Mutating a minibinder against an Actinomycetota nitroreductase

The target is a nitroreductase from Actinomycetota: MANSAPSGANSWNAGVIREFRANGGRVGGALADATIILLHQIGARSGIERITPVGCFPQGDGRFAIIASNGGSPRHPDWYYNLKAHPRITIELGTETFTVVAEEVDDDARAELLSKAIAERPEIAGFQARVTRKIPILMLTRQD

The starting binder is: SEKAALYELAFKLQESDLSEDEIERAIESFAKEYGIPISEVKKALAKYYAIYGGGPKPSLKKVLERR

In silico complex, binder last:
């Protein structure tokens, strides 16, 4: 039976990663206004690196919020669990590559950050409306 | 709007019990309805799943990876 553990980047997102890297961290199309990062996440059990593009909300002072909306799906995205297990990771932002530590924010900070994100990208309100789970938010804090 | 319709398609495909063939047909139907190449719909869906996290479920992933 085939092993489902990929090596590095997911094939379904390879085009987005190439576009990001070729264009100084920009990804075009209908979602071009989003600030995109590449998460170099580490599989929670396998230890194998996976590279995933994710929208983020820069907060200043080397802090970047990422929202585990999973497009309104009832389950958290895999990267949420991976970052909980292995919170010290590398990200790419623009043309920079650096280390961050991921920490889940508390309920009050989550609500505030989600409200700010919805003001910037209103479609996120639709994602929250579809789920009964609290959508987690992780803060990525630059280490160097 | 086309953007709103795309997001609804993305959600429905992720949460449905559709087979790979049914997913392909839903993408084709959207492409025909909006006058957009199938390849462009697939690219837009891939960007949606990347930007909002989580990635597509296995059956949908397979369809998006088809050229």
């Amino acid at each position: 039976m085939a092993n489902s553990a990929p090596s590095g980047a997911n094939s379904w997102n390879a085009g987005v990663i190439r576009e990001f890297r070729a264009n100084g961290g920009r990804v075009g199309g209908a979602l071009a206004d989003a600030t995109i990062i590449l998460l170099h996440q580490i599989g929670a059990r396998s230890g194998i690196e996976r590279i995933t593009p994710v929208g983020c909300f820069p907060q200043g002072d080397g802090r970047f919020a990422i929202i585990a909306s999973n497009g309104g799906s009832p389950r958290h995205p895999d990267w949420y669990y991976n970052l909980k297990a292995h919170p010290r990771i590398t990200i790419e932002l623009g043309t920079e590559t650096f280390t961050v530590v991921a920490e889940e924010v508390d309920d009050d900070a989550r609500a505030e950050l989600l409200s700010k994100a919805i003001a910037e990208r209103p479609e996120i309100a639709g994602f929250q409306a579809r789920v009964t789970r609290k959508i987690p938010i992780l803060m990525l804090t630059r280490q160097d | 709007s086309e953007k709103a319709a795309l997001y609804e398609l993305a959600f429905k495909l992720q949460e449905s019990d559709l087979s790979e063939d049914e997913i392909e047909r839903a993408i084709e139907s959207f492409a025909k309805e909006y006058g957009i190449p199938i390849s462009e719909v697939k690219k837009a869906l891939a960007k949606y799943y990347a930007i909002y996290g989580g990635g597509p479920k296995p059956s949908l992933k397979k369809v998006l990876e088809r050229r």

All structures and binding effects described here are predicted by computation, not measured.

In step 1, F11L, Y48S, Y52Q and E65F leave the starting design a weaker predicted binder. Three aromatic rings go at once: F11 lay against target G72 and R130, Y48 against target F127, and Y52 against target L31, E123 and F127. The variant cannot be placed reliably, so lost packing is only a likely cause. The starting design remains the parent sequence, on which the next step builds.

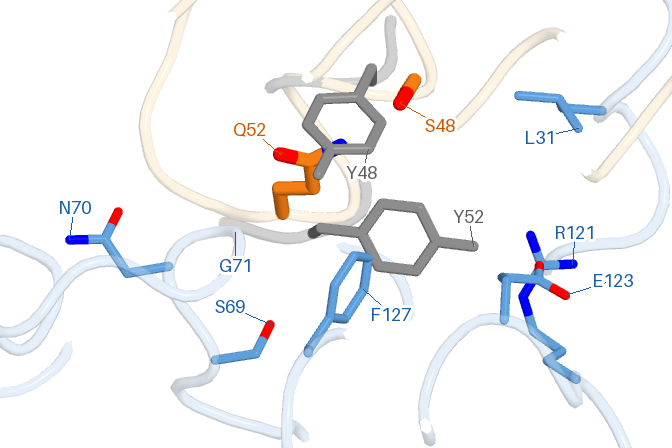
Y52Q and Y48S near target L31, E123 and F127, with old side chains gray, new ones orange and target residues blue. Only one of the repeated predictions is pictured each time, with dashes for its possible hydrogen bonds; the text follows the consensus of the predictions, so the two can differ.

In step 2, the K47R and A50V variant may well bind as tightly as the parent sequence, by prediction. Arginine keeps lysine's salt bridge to target E19 and hydrogen bond to the target G28 backbone. Valine adds target V16 to alanine's contacts with target W12 and P53. The chemistry is largely conserved, and neither mutation is kept.

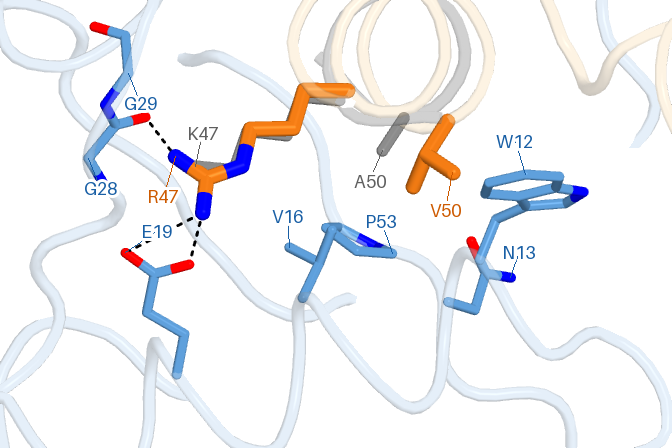
K47R and A50V near target W12, V16, E19 and G28.

Taken on its own in step 3, K61R appears binding-neutral in the model. Either long, positive side chain on binder helix 4 rests against target W12, and lysine stays.

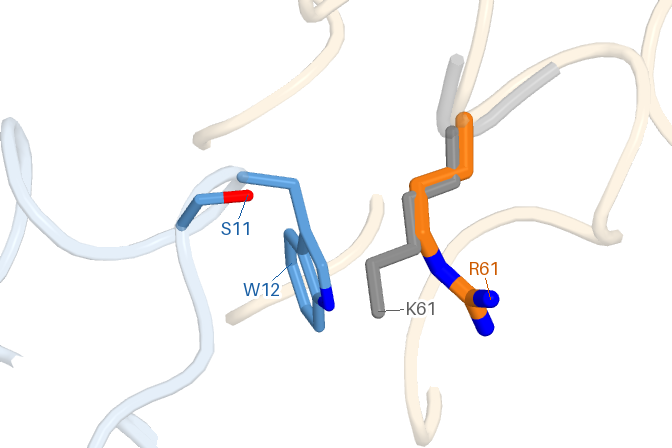
K61R beside target S11 and W12.

Step 4's variant, Y52M with G53K, is a weaker predicted binder and is dropped. Methionine lacks the ring of Y52 and the hydroxyl suited to bonding with target E123, while lysine adds bulk to a binder loop near target N70, P77 and W79. No dependable structure emerges, and either mutation could be responsible.

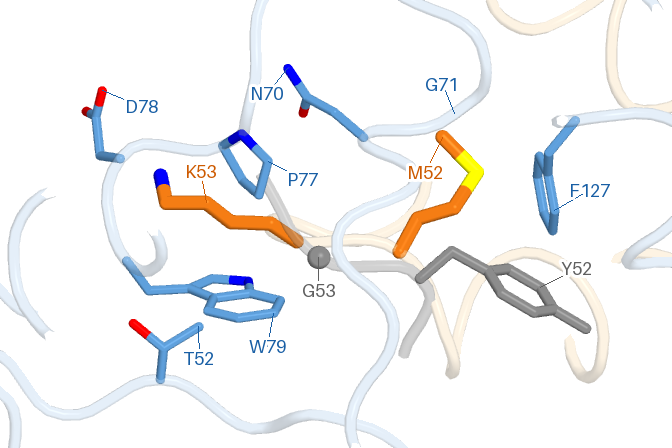
Y52M and G53K near target N70, P77, W79 and F127.

Applied to the parent sequence in step 5, F11H, E15F, G53S and E65L are computed to be binding-neutral. H11 hydrogen-bonds to target R130, and F15 finds new packing against target G71, G72 and R130. However, L65 gives up target S11 and W12, and Y52 loses its backbone bond to target N70. Gains and losses may cancel, and the set is not kept.

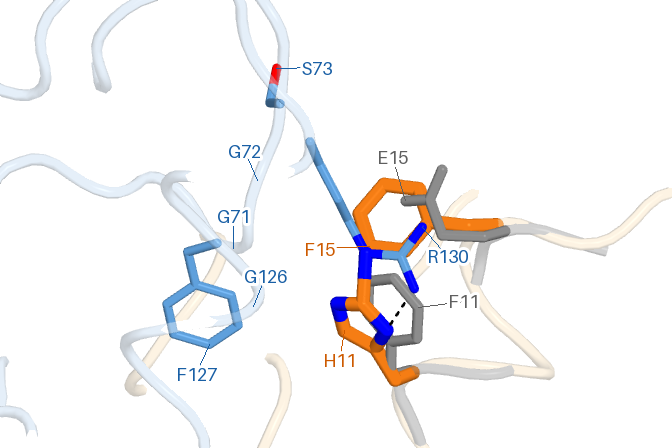
F11H and E15F near target G72, F127 and R130, with the old binder laid onto the new pose.

Step 6 brings Y7L, A46T and K47L: this variant is predicted to bind better. L7 retains target E123 but leaves target L31, and T46 settles against target W12, which alanine only grazed. L47 trades a salt bridge for hydrophobic contact with target V16 and V27, while binder K43 takes over the bonds to target E19 and G28. The binder thus seems to gain packing without sacrificing those polar links. All three mutations enter the parent sequence.

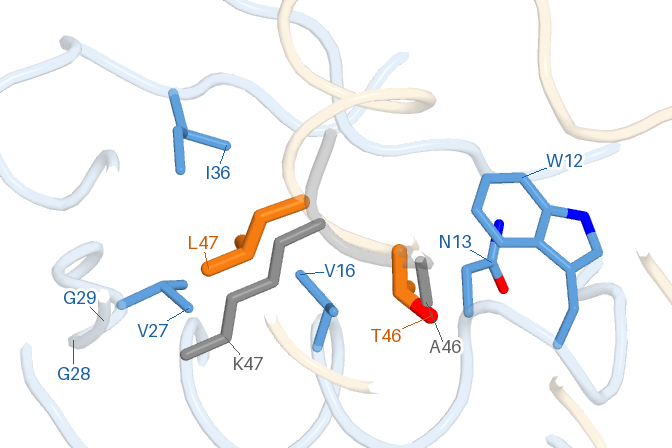
K47L and A46T near target W12, V16 and V27.

In step 7, L47Q, Y48I, G54H and P56R leave the binder weaker in prediction. Q47 abandons target V16 and V27, I48 loses target G71 and F127, H54 loses a backbone bond to target N70, and R56 comes away from target W12. The binder shifts on the target, perhaps because several supports vanish together. The mutations are discarded.

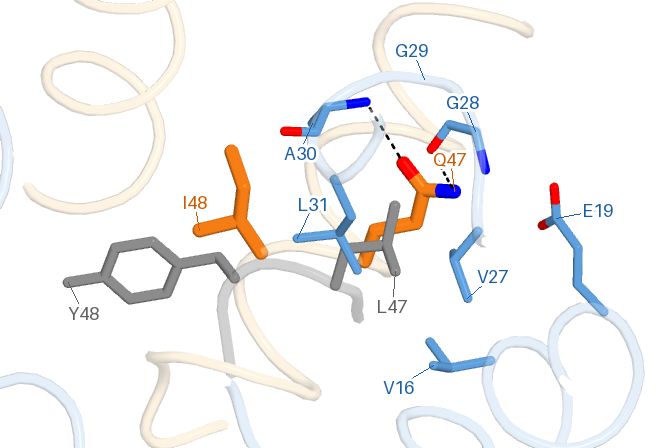
L47Q and Y48I near target V16, V27, A30 and L31.

In step 8, the K61R and R67Q variant is expected to bind about as tightly as the parent sequence. R61 still lies on target W12. Q67 removes a positive charge near target R18, but relieving that repulsion brings no evident benefit, and neither is kept.

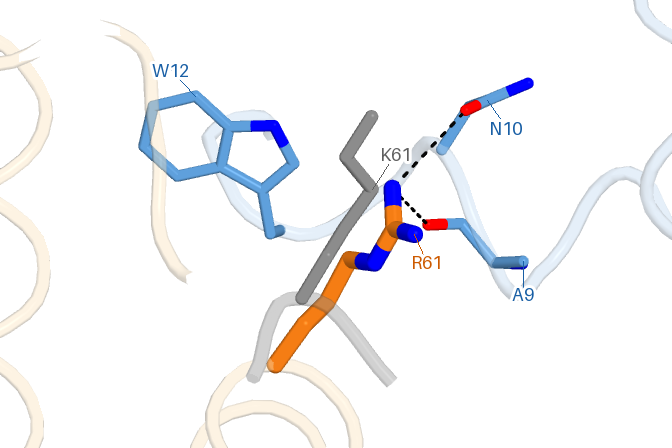
K61R near target A9, N10 and W12.

Taken together in step 9, T46D and I51W appear to disfavor binding in the model, and are dropped. I51 fitted against target L31 and I36, where tryptophan may be too large, and aspartate puts a charge where T46 touched target W12. Both explanations are tentative, since the variant has no reliable placement.

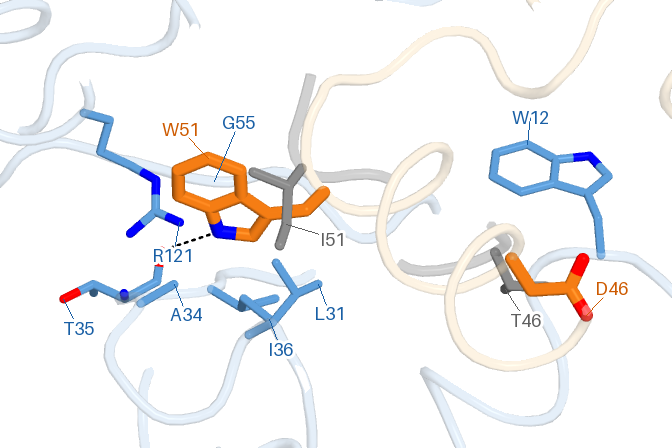
I51W and T46D near target W12, L31 and I36.

Step 10's variant, L47R, is a weaker predicted binder. Arginine forms a salt bridge with target E19, but binder K43 loses its bonds to target E19 and G28, and leucine's contact with target V16 disappears. Y52 also loses a backbone bond to target G71. One bridge apparently just replaces another at a cost, so leucine stays.

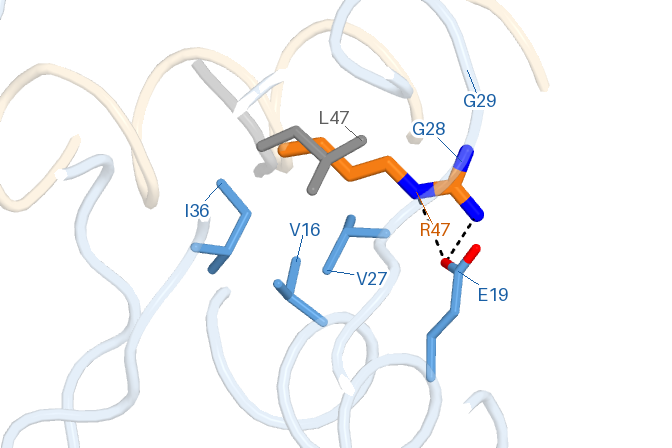
L47R near target V16, E19, V27 and G28.

Applied to the current parent sequence in step 11, K61R is again binding-neutral by prediction. It only preserves the contact with target W12 and is not adopted.

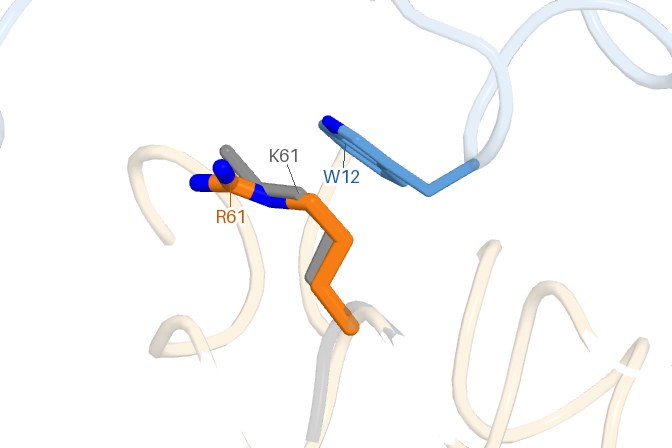
K61R beside target W12.

Step 12 pairs A44D with L47R: the variant is predicted to bind better. Where alanine hardly reached the target, D44 lies against target G29 and A30 and hydrogen-bonds to the latter's backbone. R47 again replaces binder K43 at target E19, but now also bonds to the target G28 backbone. Since L47R alone fared worse, A44D makes the difference here, plausibly by securing this target loop beside the arginine. Both are carried forward.

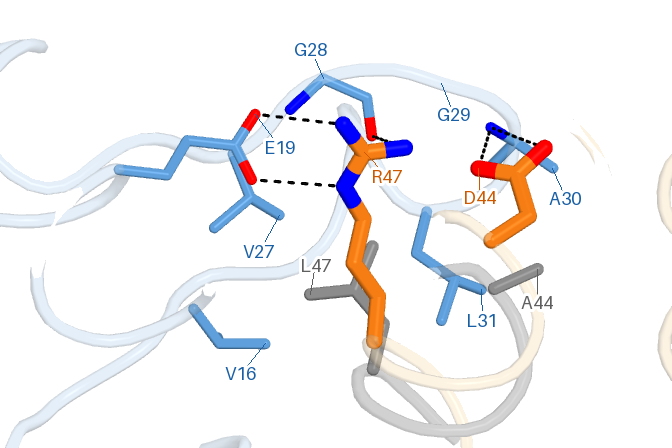
L47R and A44D near target E19, G28, G29 and A30.

In step 13, L7G, F11L, D44R and G53Y leave a far weaker predicted binder, which is discarded. Glycine removes the side chain touching target E123 and may loosen binder helix 1, leucine replaces the ring on target R130, and arginine cannot accept a backbone hydrogen bond as D44 can. Without a trustworthy structure or separate variants, the blame cannot be divided.

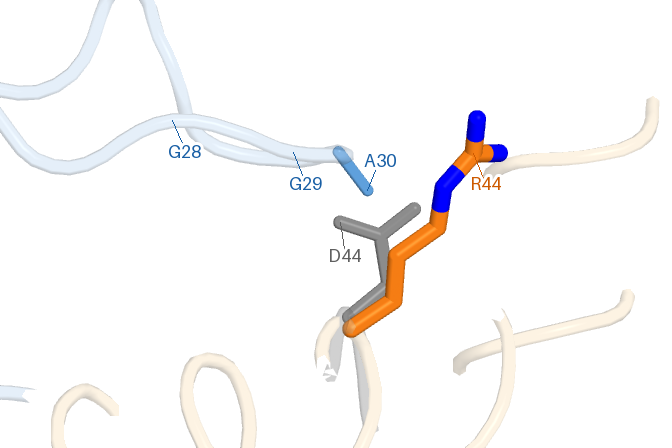
D44R beside target G28, G29 and A30.

Taken alone in step 14, G53R is expected to bind more tightly than the parent sequence. Glycine only brushed target N70 and G71, whereas arginine hydrogen-bonds to the backbone of the first and lies against the second. Nearby, I51 gains target P53 and V54, and Y52 gains target L31. These gains seem to outweigh the backbone bonds that I51 and Y52 lose, and R53 is kept.

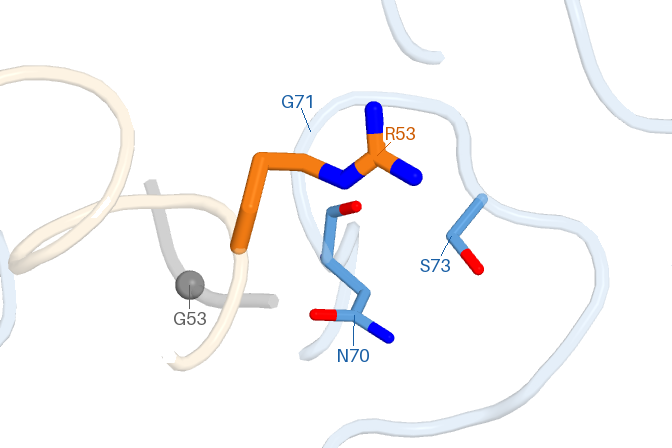
G53R near target N70, G71 and S73.

Step 15's variant, A50T, is a far weaker predicted binder. Alanine nestled against target W12, N13 and V16. Threonine instead hydrogen-bonds to target W12 and touches target L31, the binder shifts, and D44 loses its hold on target G29 and A30. Similarly sized valine was tolerated in step 2, which suggests that the hydroxyl is the problem. Alanine stays.

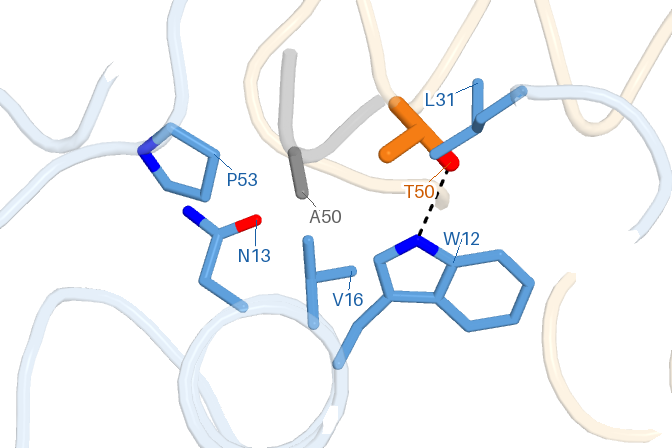
A50T near target W12, N13, V16 and L31.

Applied together in step 16, L6F, L7F, E15D and A50V are computed to favor binding. Both new rings cover target A30, and F7 also reaches target L31 and E123. D15 forms a salt bridge with target R130 as binder E8 loses its own. V50 keeps alanine's contacts and adds target P53 without introducing a polar group. No mutation can be credited alone, and all four join the parent sequence.

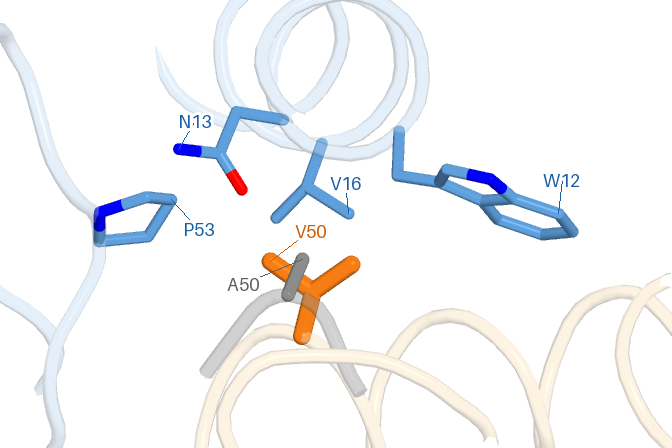
A50V among target W12, N13, V16 and P53.

Step 17 brings T46I and Y48F: this variant is predicted to bind better. Isoleucine offers target W12 a more hydrophobic surface, and F48 rests on target F127, which tyrosine only skimmed in the parent sequence. Binder Y49 gains target W12, and Q14 bonds to the target G71 backbone as R53 lets go of it. Shedding two hydroxyls may suit these aromatic partners, and both mutations are kept.

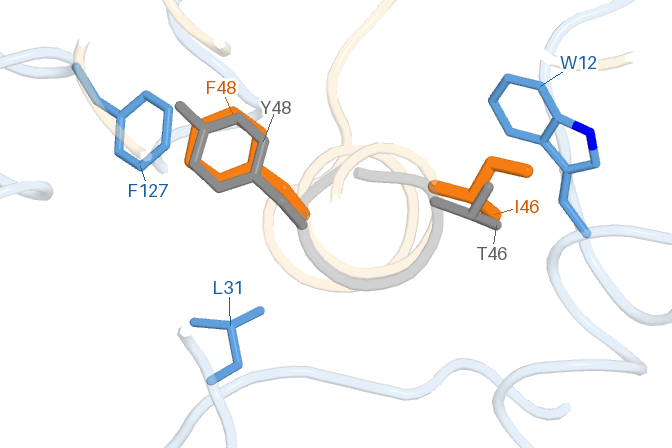
Y48F and T46I near target W12, L31 and F127.

In step 18, Y49H and K61R leave the binder weaker in prediction. R61 still touches target W12, but H49 loses that contact, and binder E65 loses its hydrogen bond to the same tryptophan. As K61R was neutral before, the smaller, more polar histidine is the likelier cause. Neither is kept.

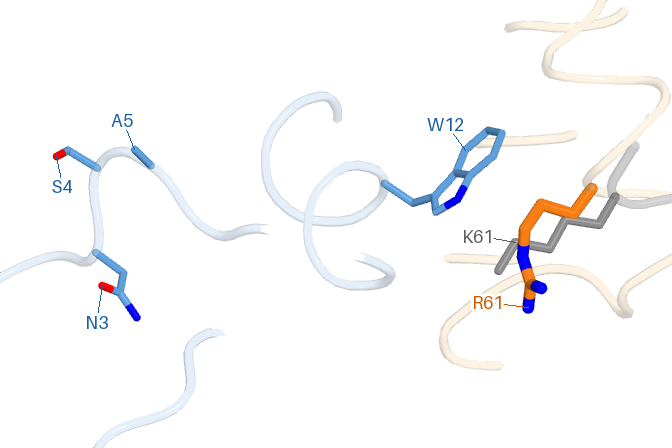
K61R near target S4, A5 and W12.

The best design comes from step 17 and carries L6F, Y7F, E15D, A44D, A46I, K47R, Y48F, A50V and G53R. It is predicted to bind far better than the start, and its sequence is: SEKAAFFELAFKLQDSDLSEDEIERAIESFAKEYGIPISEVKKDLIRFYVIYRGGPKPSLKKVLERR

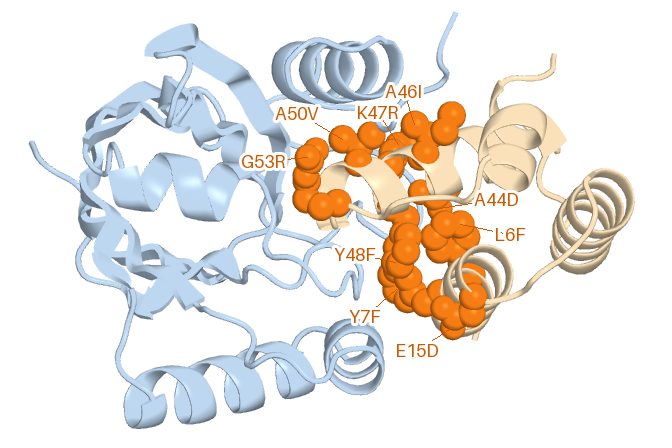
The final complex, with the target pale blue, the binder pale orange and side chains that differ from the start as orange spheres.

The predictions favor a binder whose helix 3 presents a broad hydrophobic face. I46, Y49 and V50 gather around target W12, supported by P56 and helix 4, while I51 fits against target V16, L31 and I36. Aromatic F48 and Y52 meet target F127, and Y52 also hydrogen-bonds to target R121 and E123. On helix 1, rings at positions 6, 7 and 11 extend the packing over target A30, L31, F127 and R130.

Around this core, the predictions favor D44 together with R47, binding the backbone of target A30 and G28 and the charge of target E19. They also favor arginine at binder position 53 beside target N70, and accommodate D15 opposite target R130. Lysine and arginine serve equally at position 61. They disfavor threonine at 50 and replacing L47 with arginine without D44. Less certainly, because these mutations came in groups, they disfavor tryptophan at 51, aspartate at 46, arginine at 44, histidine at 49, and losing the rings at 48 and 52.